# Designing a nanobody against an archaeal DUF45 protein

The target is a DUF45 domain-containing protein from Candidatus Bathyarchaeota archaeon: MRIPMDSGDQPELDGILFKFKVVKDVIDGRAEAALERLSSRYGVPKPEVRVGRVKGRSRSRGCYDPRRRIIYAASSDQLRDPRVILHEFYHHLRCSLEGGGGAEKYADRFAEDFVRSYLRVMGGSSREEVG

Our starting nanobody, numbered sequentially like the target, is: EVQLVESGGGVVQPGGSLRLSCVASRISLSILYAAWYRQTPGNQRDWLATINRKGILFYADSVKGRFTVSRDNAKNTVYLQMNSLRPEDTALYYCRDLLLGYWGQGTLVTVSS

Predicted complex (target, then binder):
């Protein structure tokens, strides 16, 4: 059963390659570049990203401050974690376009869709790399 | 099926102004939040400005202070007022429906002496 894609999530190769590039940028330590791609694609201002723990959120791997438009990753490892960055970007996207941050399960689904596209591309090319 | 039609492009001198229009047909929800992009040959489309469902405006740094987006819901139209135009603003300009992702066909802006 196929679910209709959200804005910008097309079944075509172009949509898959966009998501792959975003995830690869995050993994490679280029979170700012990933956020630039995301913000341009979805028509929203680019949020800032910072490493740091937020008061009262010591167990969170990341959070989003909608007033300052800042994504906080709890550590440098989380800054390279595409599930963390994309989860928080979803809240930024919903706050920017709809005025509300959206439910946590939809933020997780958004992030997993990107990771799935990344793994799909890497699976198709993994035979070229020395194992 | 939504159609977006841009107009108002043309040739203008540096420092000049143009006003682009984007008319949506076959409705409706799409005009509630829309964006303007531009594209030069060989490059991806660059985001310029957005008006969201609540009428709040966002601008890319490259055009902030020079470009203004506005909306007329009665005419189902979104506008881009472009002031202080520069040669690097030469591009094909698109409006985009941010809900469904539809693009218009574009209107050409050329800024040259």
């Amino acid at each position: 059963m196929r679910i209709p894609m959200d804005s910008g999530d097309q079944p075509e190769l172009d949509g898959i390659l966009f998501k792959f590039k975003v995830v690869k940028d995050v993994i490679d330590g280029r979170a700012e570049a990933a956020l630039e791609r995301l913000s341009s694609r979805y028509g929203v201002p680019k949020p800032e990203v910072r490493v740091g723990r937020v008061k009262g959120r010591s167990r969170s791997r990341g959070c989003y401050d909608p007033r300052r438009r800042i994504i906080y990753a709890a550590s440098s490892d989380q800054l390279r974690d595409p599930r963390v960055i994309l989860h928080e970007f979803y809240h930024h996207l919903r706050c920017s376009l709809e005025g509300g941050g959206g439910a946590e399960k939809y933020a997780d689904r958004f992030a997993e869709d990107f990771v799935r596209s990344y793994l799909r591309v890497m699976g198709g090319s993994s035979r070229e790399e020395v194992g | 099926e939504v159609q977006l039609v841009e107009s108002g492009g043309g040739v203008v001198q540096p420092g000049g102004s143009l006003r682009l229009s984007c008319v949506a047909s076959r409705i409706s929800l799409s005009i509630l939040y829309a964006a303007w992009y531009r594209q030069t040959p060989g490059n991806q489309r660059d985001w310029l400005a957005t008006i969201n469902r609540k009428g709040i405006l966002f601008y890319a740094d490259s055009v902030k202070g020079r470009f203004t987006v506005s909306r007329d819901n009665a005419k189902n139209t979104v506008y881009l007022q472009m002031n202080s135009l520069r040669p690097e603003d030469t591009a094909l300009y698109y409006c985009r429906d941010l809900l469904l992702g539809y693009w218009g066909q574009g209107t050409l802006v050329t800024v040259s002496s």

Every structure and outcome here is a computed prediction, with no experiment behind it.

1. We begin with two binder substitutions, Lys54 to Asn in CDR2 and Leu98 to Phe in CDR3, and the modelled interface deteriorates. Position 54 only grazes target Glu98 and Gly99 either way. Leu98 rests against target Tyr42, while the larger phenylalanine also reaches Gly43 and Leu97, and the binder shifts. The extra bulk may displace it, but we cannot separate the two substitutions. The starting design remains the running best.

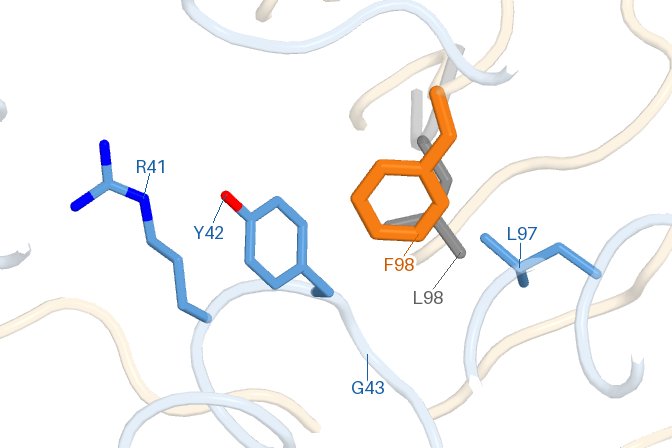
Binder Leu98 to Phe, with the old side chain gray, the new one orange, and target Arg41, Tyr42, Gly43 and Leu97 blue. Throughout, dashed lines are the polar contacts of just the one model drawn; the text goes by what most predictions agree on, which may be fewer bonds.

2. Next comes Leu100 to Asn in CDR3. The modelled interface improves. The leucine has no lasting contact with the target, and the asparagine only brushes target Arg2, so the contacts explain little. Perhaps a polar amide suits this edge of the interface better than a hydrophobic group with no partner. We carry Asn100 forward.

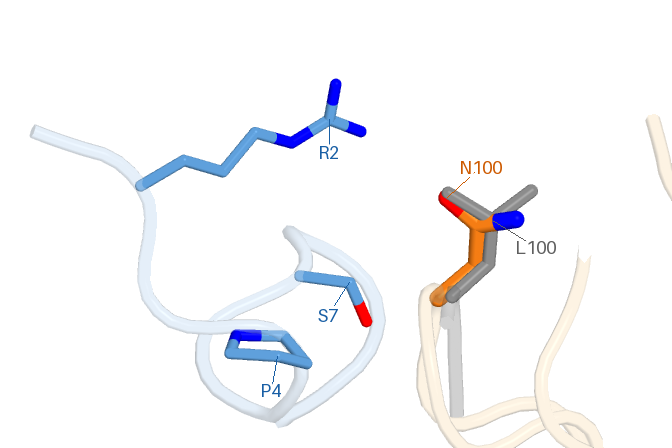
Binder Leu100 to Asn, near target Arg2, Pro4 and Ser7.

3. This candidate pairs Asn100 to Ser with Gly101 to Gln in CDR3, and the modelled interface deteriorates sharply. Two faint contacts disappear, those of Asn100 with target Arg2 and Gly101 with target Ser7, which seems too little to explain the drop. The loop's shape may be affected, but neither substitution can be singled out, and neither is kept.

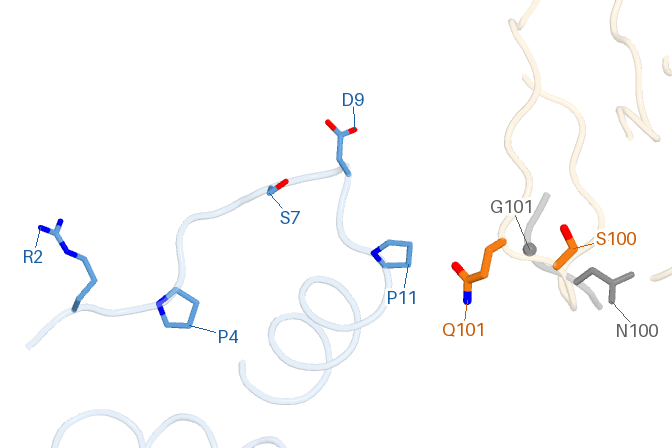
Binder Asn100 to Ser and Gly101 to Gln, with target Arg2, Pro4 and Ser7.

4. With Gly101 to Asp alone, the modelled interface is essentially unchanged. A glancing contact with target Ser7 gives way to an equally light one with target Arg41. Position 101 can evidently accept a side chain, though this one brings no advantage, and the running best keeps its glycine.

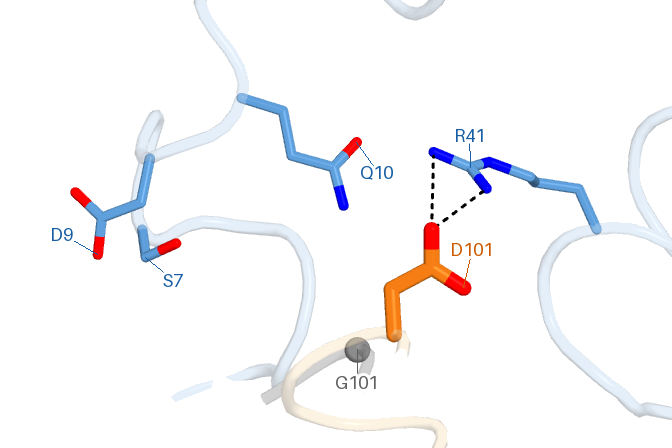
Binder Gly101 to Asp, beside target Ser7, Asp9, Gln10 and Arg41.

5. In CDR2, Phe58 to Arg makes the modelled interface deteriorate severely. The phenyl ring lies against target Pro45, Arg69 and Ser96, whereas the arginine variant cannot be placed reliably. A likely reason is that it gives up a flat packing surface while bringing positive charge toward target Arg69. Phe58 stays.

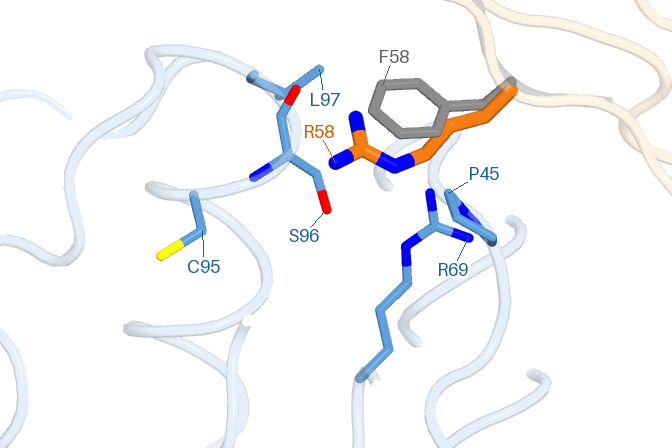
Binder Phe58 to Arg, laid onto the earlier pose, with target Pro45, Arg69 and Ser96.

6. In the same loop we try Asn52 to Glu, and the modelled interface deteriorates greatly. Asn52 hydrogen-bonds to the backbone of target Ser96 and leans on Leu97. With glutamate, no dependable binding arrangement emerges. A longer, charged side chain that cannot donate a hydrogen bond probably fits poorly beside that backbone and leucine. We retain Asn52.

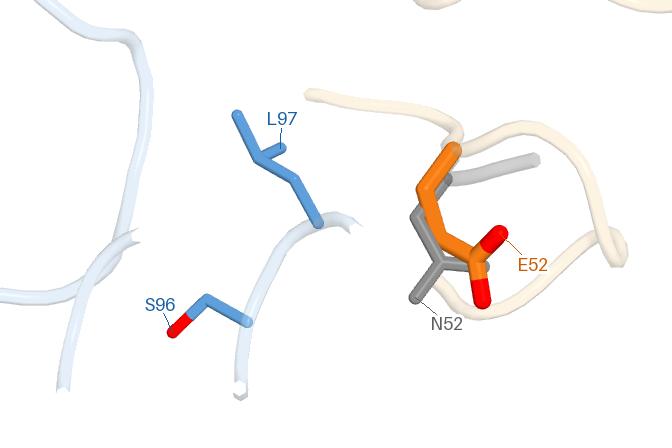
Binder Asn52 to Glu, next to target Ser96 and Leu97.

7. Now Tyr33 to His in CDR1 comes together with Phe58 to Asp. The modelled interface deteriorates. Histidine keeps the tyrosine's packing against target Leu97 and its hydrogen bond to Glu98, losing the packing against Glu98 but bonding to the Leu97 backbone. Asp58 still meets target Pro45 and forms a salt bridge with Arg69, but leaves Ser96. The new polar bonds may not repay the lost packing, though either substitution could be responsible. Both are set aside.

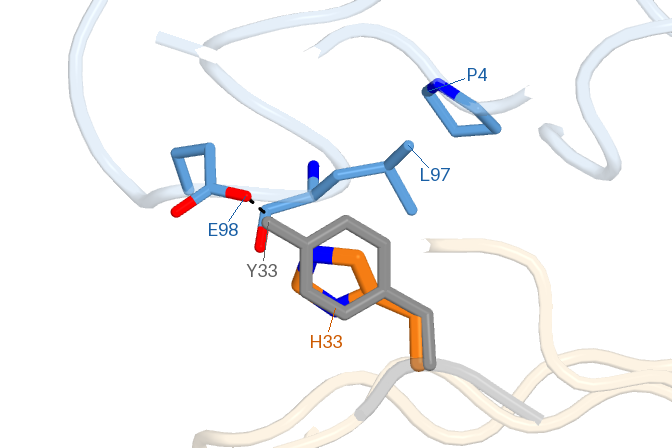
Binder Tyr33 to His, with target Pro4, Leu97 and Glu98.

8. On changing Thr50 to Val in CDR2, we see the modelled interface deteriorate steeply. Threonine hydrogen-bonds to the backbone of target Gly43, and the valine variant has no trustworthy placement. Valine is nearly the same shape, with a methyl replacing the hydroxyl, so we can reasonably infer that this hydrogen bond anchors the binder. Thr50 remains.

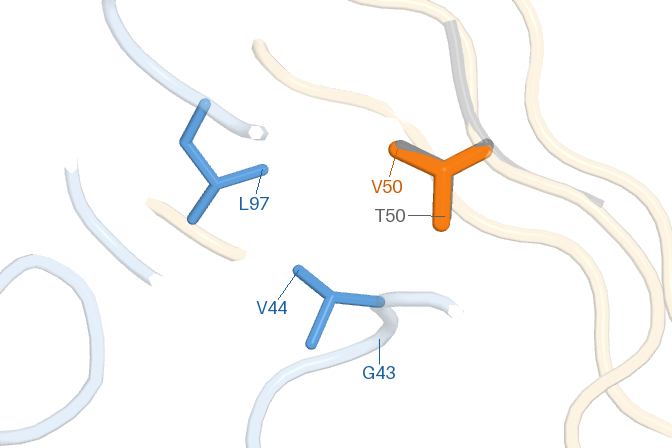
Binder Thr50 to Val, superimposed on the earlier pose, with target Gly43, Val44 and Leu97.

9. Back in CDR1, the substitution is Tyr33 to Asn, and the modelled interface improves. Asparagine still sits against target Leu97 and hydrogen-bonds to Glu98, giving up only the packing against Glu98. A compact amide appears to do the useful work here without the bulk of a ring. Asn33 joins Asn100 in the running best.

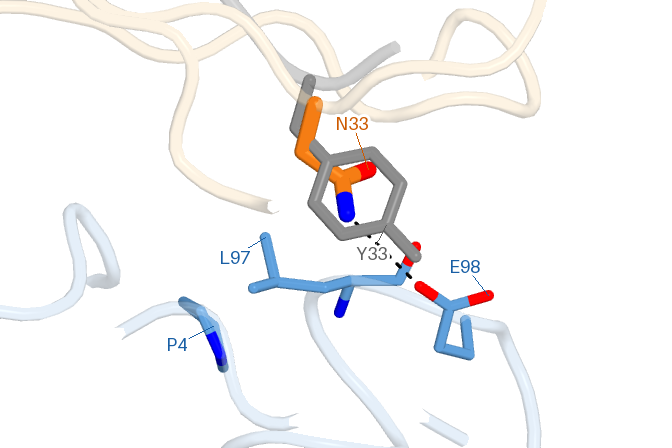
Binder Tyr33 to Asn, facing target Pro4, Leu97 and Glu98.

10. This candidate combines Arg53 to His in CDR2 with Gly101 to Leu, and the modelled interface deteriorates markedly. Arg53 forms a salt bridge with target Glu98, whereas histidine lies against that glutamate and bonds to the Leu97 backbone. Leu101 skims target Arg41, where glycine has no persistent contact. Elsewhere, binder Leu98 gains packing against target Leu97, and binder Arg96 loses its hydrogen bond to the target's Arg41 backbone. Either lost polar interaction could matter. The running best stands.

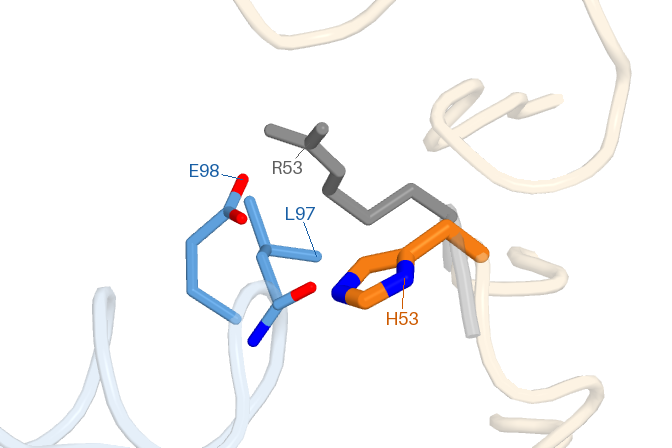
Binder Arg53 to His, alongside target Leu97 and Glu98.

11. When Phe58 to Trp accompanies Arg96 to Trp in CDR3, the modelled interface deteriorates drastically. Beforehand, Phe58 covers target Pro45, Arg69 and Ser96, and Arg96 bonds to the backbone of target Arg41 despite their like charges. Afterward, the binder's position is too uncertain to read contacts from. One or both indole rings may be too large, and we keep neither.

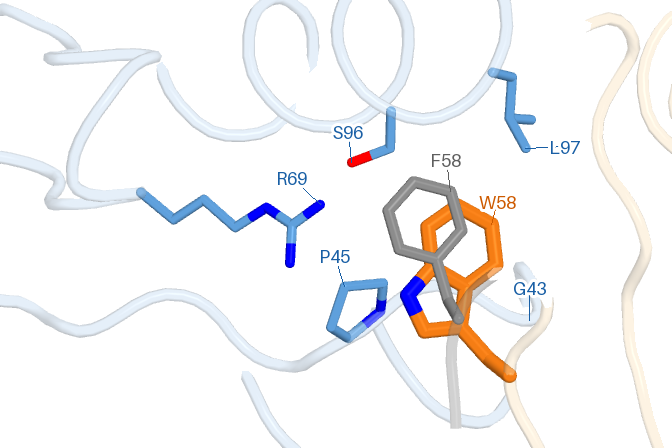
Binder Phe58 to Trp, among target Pro45, Arg69 and Ser96.

12. Next is Asn33 to Trp, with which the modelled interface deteriorates. Tryptophan presses against target Pro4 and Glu98, but loses the asparagine's contact with Leu97 and its hydrogen bond to Glu98. This suggests that those particular interactions count for more than a broad aromatic surface. Asn33 stays.

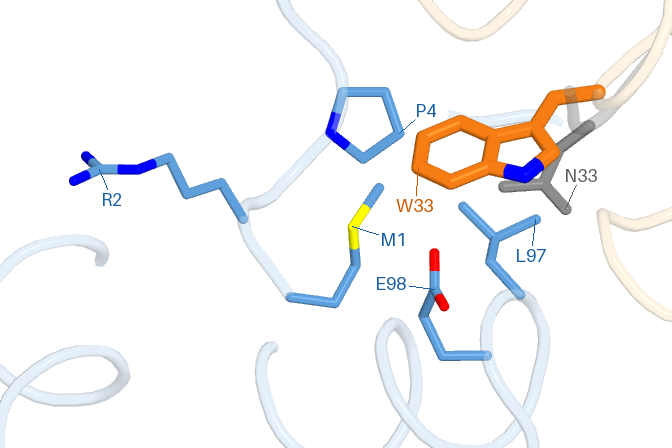
Binder Asn33 to Trp, near target Pro4, Leu97 and Glu98.

13. Two CDR2 substitutions follow, Asn52 to Thr and Ile56 to Val. The modelled interface improves. Threonine stays against target Leu97 but drops the bond to the Ser96 backbone, and position 56 makes no sustained contact in either form. Meanwhile, binder Lys54 gains a hydrogen bond to the backbone of target Glu98, and framework Trp47 loses one to the backbone of target Gly43. The loop may settle more favorably, but the contacts give no clear explanation, and neither substitution earns the credit alone. Both enter the running best.

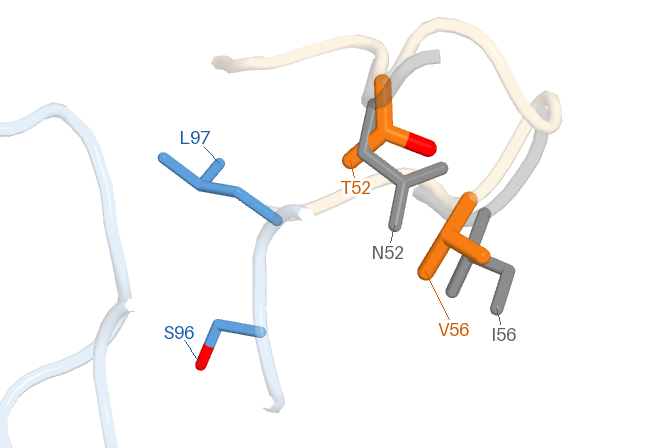
Binder Asn52 to Thr and Ile56 to Val, with target Ser96 and Leu97.

14. With Phe58 to His, the modelled interface holds about level. Histidine preserves the packing against target Pro45 and Ser96 and adds hydrogen bonds to Arg69 and the Ser96 backbone. Binder Trp47 regains its bond to target Gly43, while binder Asn33 loses its packing against target Leu97. A ring of similar size seems sufficient, with no net gain from the added bonds. We continue with Phe58.

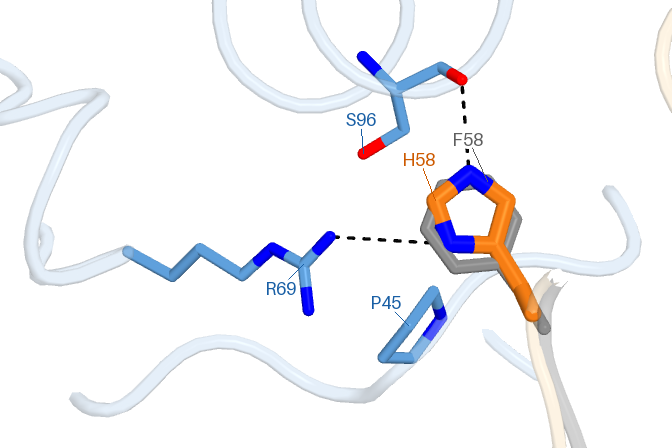
Binder Phe58 to His, beside target Pro45, Arg69 and Ser96.

15. At the same position we test Phe58 to Val, and the modelled interface deteriorates heavily. Valine reaches target Pro45 but no longer Ser96, and the binder moves. Hydrophobicity alone appears insufficient, as a short, branched side chain probably cannot span the patch the way phenylalanine and histidine do. This candidate is dropped.

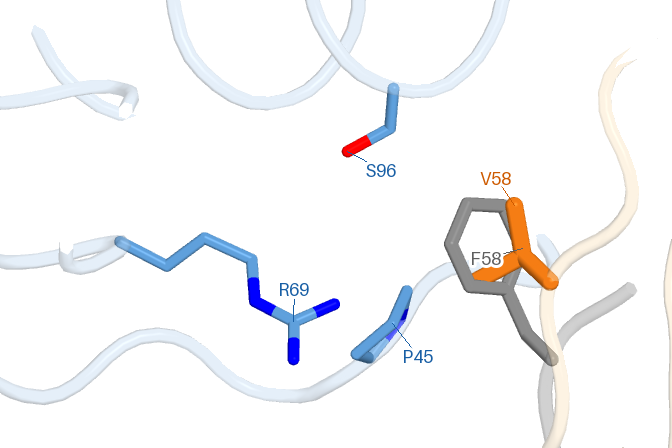
Binder Phe58 to Val, with target Pro45, Arg69 and Ser96.

16. Gly101 to Asp returns, now on the current running best, and the modelled interface is again about as good as before. Glycine lightly brushes target Met5, Asp6 and Ser7, while aspartate makes a salt bridge with target Arg41 as the binder repositions. That movement, or the cost of stripping water from the charges, may offset the attraction. Gly101 is retained.

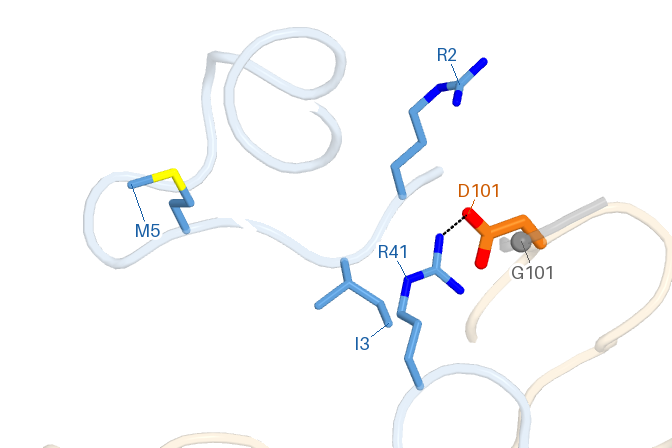
Binder Gly101 to Asp, near target Arg2, Ile3, Met5 and Arg41.

17. Changing Asn33 to Arg makes the modelled interface deteriorate. Arginine forms a salt bridge with target Glu98 in place of the hydrogen bond, and lies against Pro4 instead of Leu97. Tryptophan makes the same switch of packing partner, which suggests that compact fit matters more here than complementary charge. Asn33 is kept.

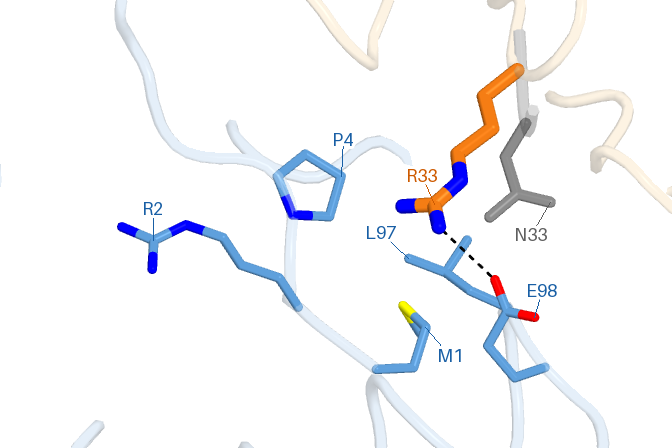
Binder Asn33 to Arg, with target Pro4, Leu97 and Glu98.

The best design overall is candidate 13, carrying Tyr33 to Asn, Asn52 to Thr, Ile56 to Val and Leu100 to Asn. Its modelled interface improves greatly on the start and is predicted with confidence. Its sequence is: EVQLVESGGGVVQPGGSLRLSCVASRISLSILNAAWYRQTPGNQRDWLATITRKGVLFYADSVKGRFTVSRDNAKNTVYLQMNSLRPEDTALYYCRDLLNGYWGQGTLVTVSS

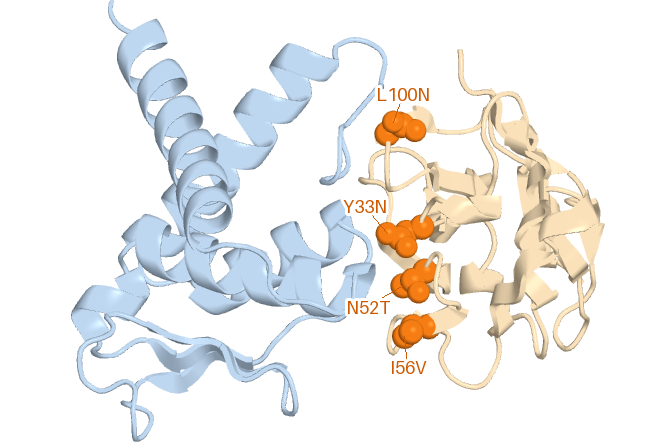
The whole final complex, with the target pale blue, the binder pale orange and the substituted side chains as orange spheres.

So what does this target want? The predictions favor hydrogen bonds to its backbone from Ser40 to Gly43, supplied by binder Tyr37, Arg96 and the hydroxyl of Thr50, with Trp47 packed alongside. Around target Leu97 and Glu98, they favor compact, neutral polar side chains at binder positions 33 and 52, supported by the Arg53 salt bridge and a hydrogen bond from Lys54. Across target Pro45 and Ser96, binder position 58 does best with a modest aromatic ring, phenylalanine or histidine. In CDR3, Leu98 and Tyr102 rest on target Pro4 and Ser7, and asparagine is preferred to leucine at 100.

The predictions argue against removing the hydroxyl at binder position 50, and against glutamate at 52, large side chains at 33, and arginine or valine at 58. A new salt bridge is not enough reason for a substitution, since none of the candidates that gain one improves the modelled interface.